Interviewer: How does a nanobody grip a mostly helical surface where greasy side chains lie among charged ones? Our target is an HD-GYP domain-containing protein from Clostridium argentinense.

The target sequence is: MNDIELHCIRVSYLAYNFAKYLNLAEREQFALKEAGALHDFGKLYIDRDILFKKETLNRNEIFIIKQHPILGYDVLKNIKIDSNVLRVILEHHERVDGSGYPNGLRNDEIFYMSKIISLCDSFDAMINIRCYKDKLTFIESMLEIENNLNHQFDEFYGLKFISFLKENKSKLIYM

The starting nanobody is: EVQLVESGGGLVQAGGSLRLSCVASGIDISTQLLAWYRQPPGNERDWVATIFYDLTVYADSVKGRFTVSRDNAKNTLYLQMNSLEPEDTATYYCWDLFNAIWGQGTLVTVSS

Co-folded model of the target and the binder:
Amino acid sequence: MNDIELHCIRVSYLAYNFAKYLNLAEREQFALKEAGALHDFGKLYIDRDILFKKETLNRNEIFIIKQHPILGYDVLKNIKIDSNVLRVILEHHERVDGSGYPNGLRNDEIFYMSKIISLCDSFDAMINIRCYKDKLTFIESMLEIENNLNHQFDEFYGLKFISFLKENKSKLIYM
Amino acid sequence: EVQLVESGGGLVQAGGSLRLSCVASGIDISTQLLAWYRQPPGNERDWVATIFYDLTVYADSVKGRFTVSRDNAKNTLYLQMNSLEPEDTATYYCWDLFNAIWGQGTLVTVSS
């Protein structure tokens, strides 16, 4: 099983269940499920030797990988998908302090579903993905999210996500 | 229940062609992100091609030789494989991303 495929499935699951936890409308729940599944679509257009490199990436290789939100947006914008999903694909690496990519958007410019996907994506990366330095425990990941409120993550959704993780730990560990 | 069932695999000589089918039930494939993967003997599962609406994307190793398509009326995904090489020998799987479901696979053996 490809690690990117499993990651997208887990983010889709996380986003769908978090949307239910937030009591979002069914349409919004489905949009977040789709956004989670599609957020990394642009990686299909990145050289696999770069994408799956085991060694430390150089600056140019990092820049190439950082293009996947733009690549995904550009190829999918002409497809009949939910415009909310398309926006999340573009924005899911934006950081609320403006240090993210591709556009350097700040909190009030980032779409709320993008804020949700950013949390789900980052959490899955912390506990599951091997290219992260050391995998974090469930508790360590919640502390990392908390420590990055108002820097990487929106405070409102970040605090809600921490509560969601605490209340759903047993289900999420078996993911 | 959502199911994907592959067929069309078999033994073929190098340079030959083969068409694989993946019949879906319990879902409407017209809005799904569908892909073909293959697992060579003793190796990991490798991505081959993706189709999403009219968008198709191919792995470099198969580009120009393989064509992914679908027939929405038959709820069926296809993989047309031309100019087959021994390195194409693998079990081929179809995949639906949104439903997170694999088919059982169909074996393709390309003899030299």

Designer: It has to cover the nonpolar patches without stranding charges away from water. All structures here are modelled, so every binding effect is a prediction. Numbering is sequential along each chain, not by an antibody scheme.

Interviewer: What is expected from asparagine in place of Gln32 in CDR1, with proline in place of Ala100 in CDR3?

Designer: Binding is likely impaired relative to the start. Position 32 has no steady target contact either way, proline meets the target's Ile9 as alanine does, and the binder's Trp95 gains contact with the target's Glu5. These contacts don't explain the decline.

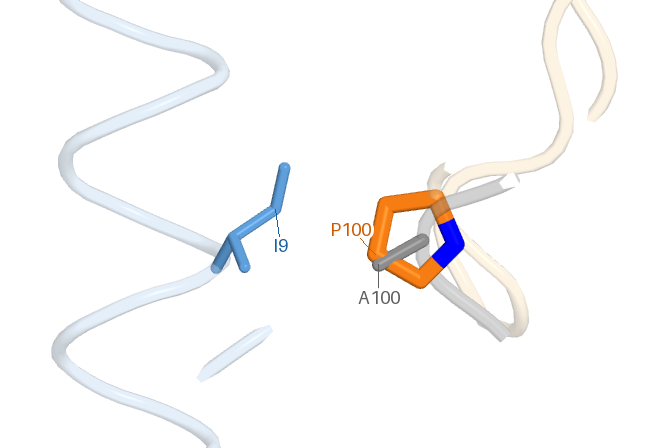
Proline in place of Ala100 beside the target's Ile9, with the old side chain gray, the new one orange and target residues blue. Only one of the repeated predictions is pictured each time, with dashes for its possible hydrogen bonds; a bond that most other predictions lack is treated as absent in the text.

Interviewer: Is isoleucine in place of Thr50 in CDR2, with tyrosine in place of Phe98, predicted to improve on the start?

Designer: No, it is a large setback, with no reliable bound arrangement. Thr50 rests against the target's Leu44, and Phe98 against its Ala37 and Leu38. Extra bulk at 50 or a buried hydroxyl at 98 could be responsible.

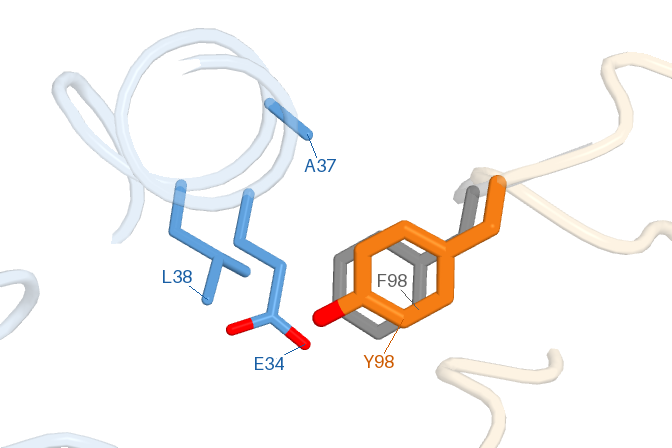
Tyrosine in place of Phe98, with the target's Glu34, Ala37 and Leu38.

Interviewer: With glycine in place of Leu55 and aspartate in place of Val57, both in CDR2, does the modelled hold change?

Designer: Yes, it weakens greatly, and the docking becomes uncertain. Leu55 covers the target's Phe41 and Val75, and Val57 its Tyr45. Losing a side chain and adding a charge probably spoils this nonpolar patch.

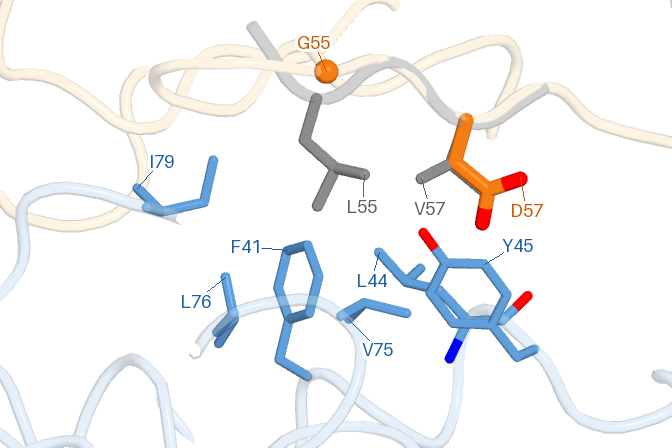
Glycine in place of Leu55 and aspartate in place of Val57, overlaid on the earlier pose, near the target's Phe41, Tyr45 and Val75.

Interviewer: What should we expect from valine in place of Tyr53 in CDR2, with arginine in place of Ala100?

Designer: Binding is likely much impaired, with no dependable pose. Tyr53 lies against the target's Ile79 and hydrogen-bonds to the backbone of its Lys80. Valine may fall short, while arginine may be too large and polar beside the target's Ile9.

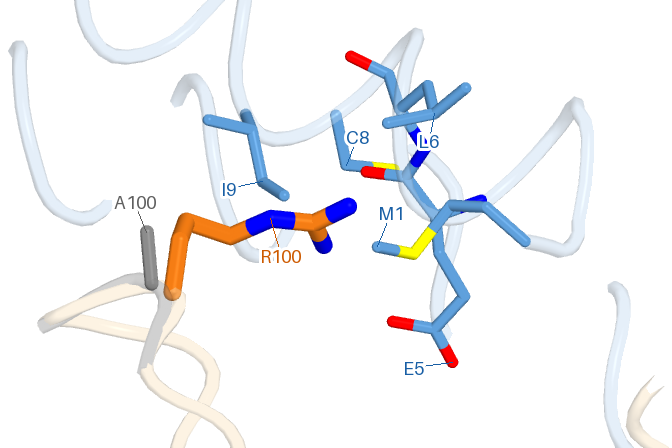
Arginine in place of Ala100, overlaid on the earlier pose, near the target's Glu5, Leu6 and Ile9.

Interviewer: Do predictions favor isoleucine in place of Tyr53, with arginine in place of Val57?

Designer: No, they rate it far below the start and cannot place it reliably. Isoleucine lacks the ring and hydroxyl that tyrosine offers the target's Ile79 and Lys80, and arginine brings charge toward its Tyr45. Either could hurt.

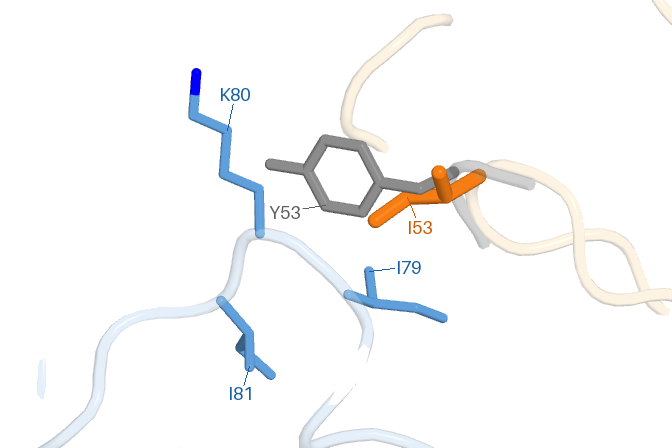
Isoleucine in place of Tyr53, with the target's Ile79, Lys80 and Ile81.

Interviewer: If we put arginine in place of Trp95 and isoleucine in place of Leu97, both in CDR3, is the predicted hold any different?

Designer: Yes, it holds far better, making this the best design so far. Position 95 trades packing against the target's Ile9 for a salt bridge to its Glu5 and a hydrogen bond to its Asn2. Position 97 shifts from the target's Ala37 to its Glu5 and Ile9. In the framework, Tyr37 gains packing and a backbone hydrogen bond with the target's Asn2, and Trp47 reaches its Met1. The binder seems to settle better against the target's N-terminal end, though neither mutation can claim sole credit. Both carry forward.

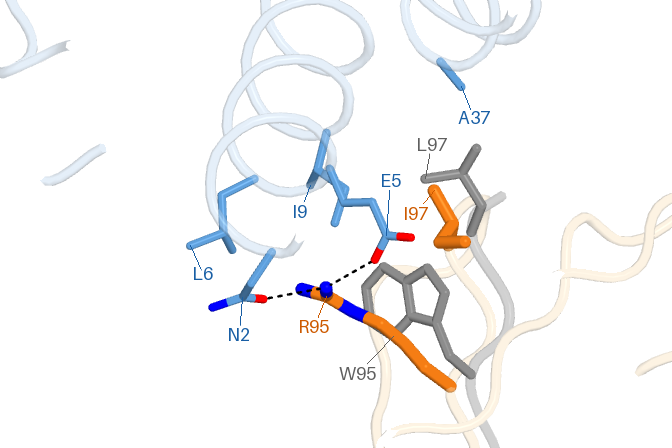
Arginine in place of Trp95 and isoleucine in place of Leu97, with the target's Asn2, Glu5, Ile9 and Ala37.

Interviewer: What is the forecast for tyrosine in place of Thr50, with asparagine in place of Tyr58 in CDR2?

Designer: It likely binds far worse than the best design so far, and no trustworthy complex emerges. Tyr58 only grazes the target's Arg48, so I suspect the ring at 50 crowds its Leu44, though Tyr58 might also support the binder's fold.

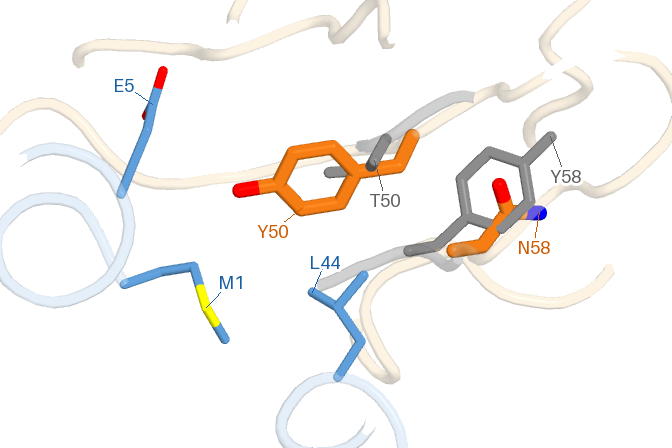
Tyrosine in place of Thr50 and asparagine in place of Tyr58, with the target's Met1, Glu5 and Leu44.

Interviewer: Is lysine in place of Leu33 in CDR1, with phenylalanine in place of Ile97, a predicted improvement?

Designer: No, it is a long step backward, without a credible pose. Leu33 sits against the target's Phe41, where burying a charge is probably costly. Phenylalanine may also overfill the space by the target's Glu5 and Ile9.

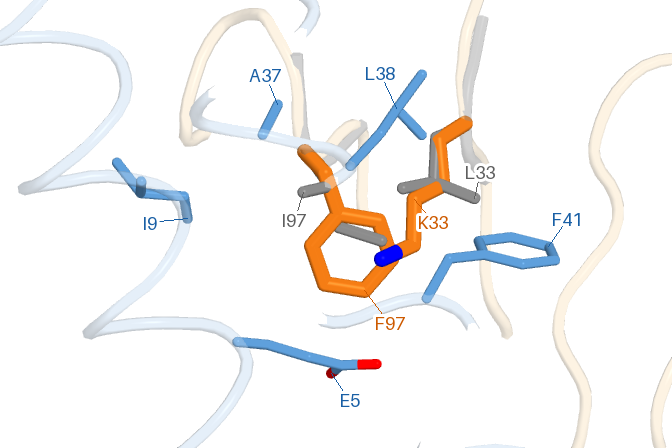
Lysine in place of Leu33 and phenylalanine in place of Ile97, with the target's Glu5, Ile9 and Phe41.

Interviewer: Does the computed grip change with leucine in place of Thr50 and tryptophan in place of Tyr58?

Designer: Yes, it loosens severely, leaving the placement unclear. Leucine should suit the target's Leu44 chemically, so shape may be the obstacle, although the larger ring at 58, near the target's Arg48, could also contribute.

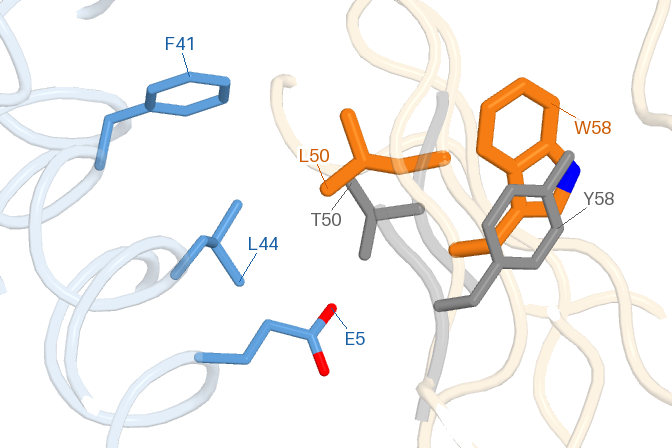
Leucine in place of Thr50 and tryptophan in place of Tyr58, with the target's Glu5, Phe41 and Leu44.

Interviewer: What is expected from valine in place of Leu55, with isoleucine in place of Arg95?

Designer: Binding is likely improved, and this becomes the best design so far, keeping both mutations. Valine retains leucine's contacts with the target's Phe41, Val75 and Ile79, and the binder's Leu33 gains the target's Leu38. Ile95 has no steady target contact, so the salt bridge and hydrogen bond there go, along with the framework contacts to the target's Asn2 and Met1. The nonpolar patch may fit more snugly, but the contacts only partly explain the gain. The salt bridge appears dispensable.

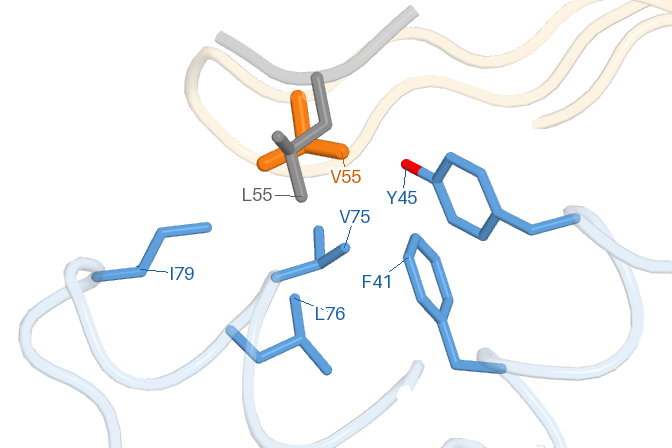
Valine in place of Leu55, with the target's Phe41, Val75 and Ile79.

Interviewer: Is leucine in place of Tyr53, with isoleucine in place of Val57, predicted to beat that design?

Designer: No, it falls far behind. Tyr53 now spans the target's Ile79 and Ile81, whereas leucine reaches only Ile79. Isoleucine keeps valine's contacts with the target's Phe41, Leu44 and Tyr45. The binder's Arg45 and Phe52 gain the target's Met1 and Ile79, respectively, without rescuing it. Losing the ring is a plausible cause, as is crowding at 57.

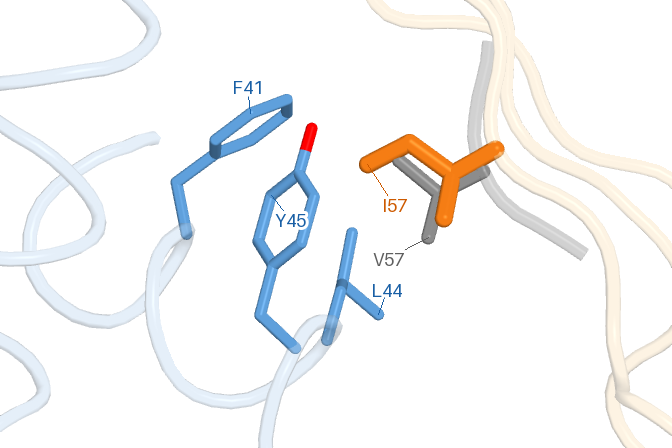
Isoleucine in place of Val57, with the target's Phe41, Leu44 and Tyr45.

Interviewer: With isoleucine in place of Leu33 and proline in place of Ile97, is the modelled hold different?

Designer: Yes, it is far weaker, with no convincing docking. Leu33 fits against the target's Leu38 and Phe41, which earlier branching may disturb. Proline could distort CDR3 where Ile97 meets the target's Glu5.

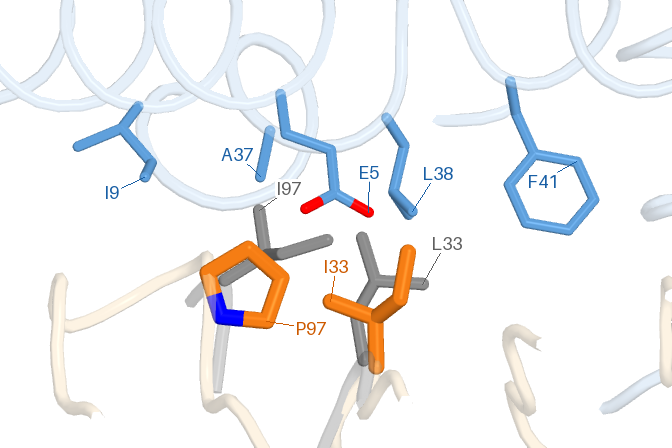
Isoleucine in place of Leu33 and proline in place of Ile97, with the target's Glu5, Leu38 and Phe41.

Interviewer: What is the outlook for isoleucine in place of both Leu33 and Phe98?

Designer: Binding is likely greatly impaired, and the pose is unresolved. Phe98 spreads across the target's Glu34, Ala37 and Leu38, which isoleucine may not cover. Ile33 also appears in the previous step, so it remains a suspect.

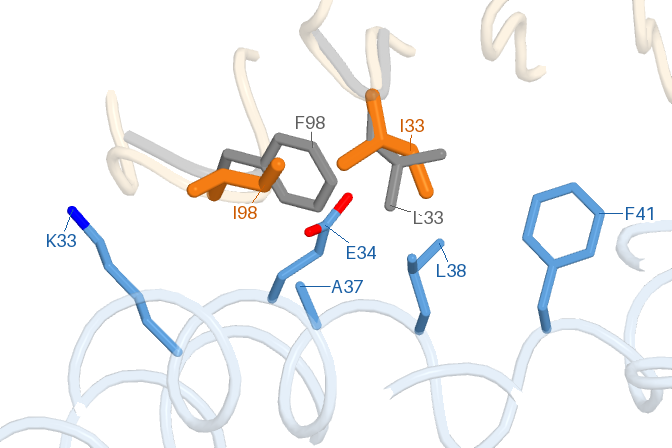
Isoleucine in place of both Phe98 and Leu33, with the target's Glu34, Ala37, Leu38 and Phe41.

Interviewer: Do predictions favor glutamate in place of Thr50, with proline in place of Ile95?

Designer: No, it is far worse, and no firm arrangement appears. Glutamate would put a charge against the target's Leu44. Ile95 has no lasting target contact to lose, but proline could disrupt the strand leading into CDR3.

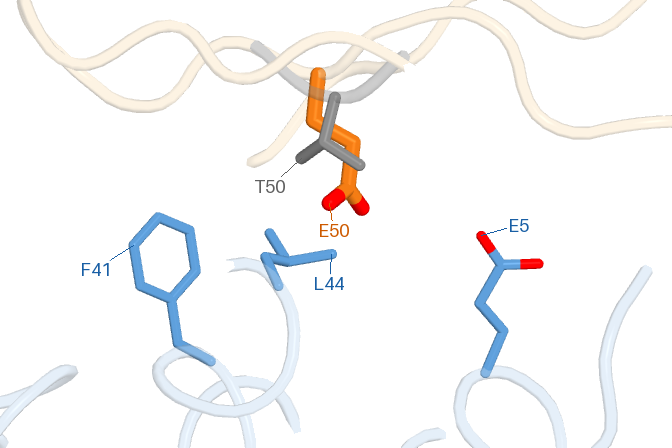
Glutamate in place of Thr50, with the target's Glu5, Phe41 and Leu44.

Interviewer: Does the predicted grip change with serine in place of Thr50 and proline in place of Ala100?

Designer: Yes, it slips badly, with no reliable placement. Serine lacks a methyl group that may pack against the target's Leu44. Pro100 still meets the target's Ile9 in the first step, which casts suspicion on serine, but that design also declines and has a different background.

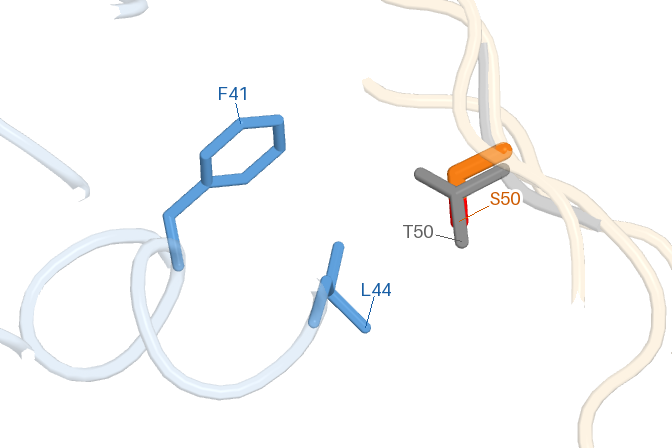
Serine in place of Thr50, with the target's Phe41 and Leu44.

Interviewer: Which design comes out best overall?

Designer: The one with valine in place of Leu55 and isoleucine in place of both Trp95 and Leu97. It is predicted to bind far better than the start, with a confidently modelled interface.

Its sequence is: EVQLVESGGGLVQAGGSLRLSCVASGIDISTQLLAWYRQPPGNERDWVATIFYDVTVYADSVKGRFTVSRDNAKNTLYLQMNSLEPEDTATYYCIDIFNAIWGQGTLVTVSS

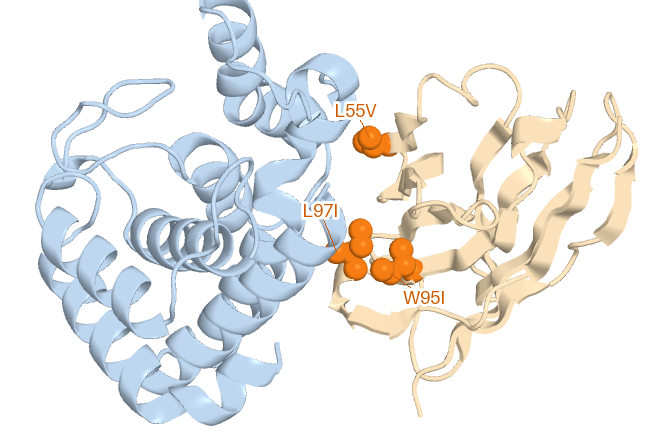
The final complex, with the target pale blue, the binder pale orange and side chains that differ from the start as orange spheres.

Interviewer: What does this target want from a binder?

Designer: The predictions favor closely fitted nonpolar coverage. Aliphatic Leu33, Val55 and Val57 surround the target's Phe41, and compact Thr50 meets its Leu44. Aromatic Phe52 and Tyr53 cover the target's Leu76, Ile79 and Ile81, Phe98 its Ala37 and Leu38, and Trp47 its Leu44 and Arg48. Small Ala100 meets the target's Ile9, and branched Ile97 its Glu5. Framework Tyr37 hydrogen-bonds to that glutamate, and Arg45 forms a salt bridge with the target's Asp3. Position 95 needs no direct contact.

The predictions disfavor charges on the nonpolar patches, proline in CDR3, and replacing Thr50, Tyr53 or Phe98. Because the mutations come in pairs, each of these preferences is an inference.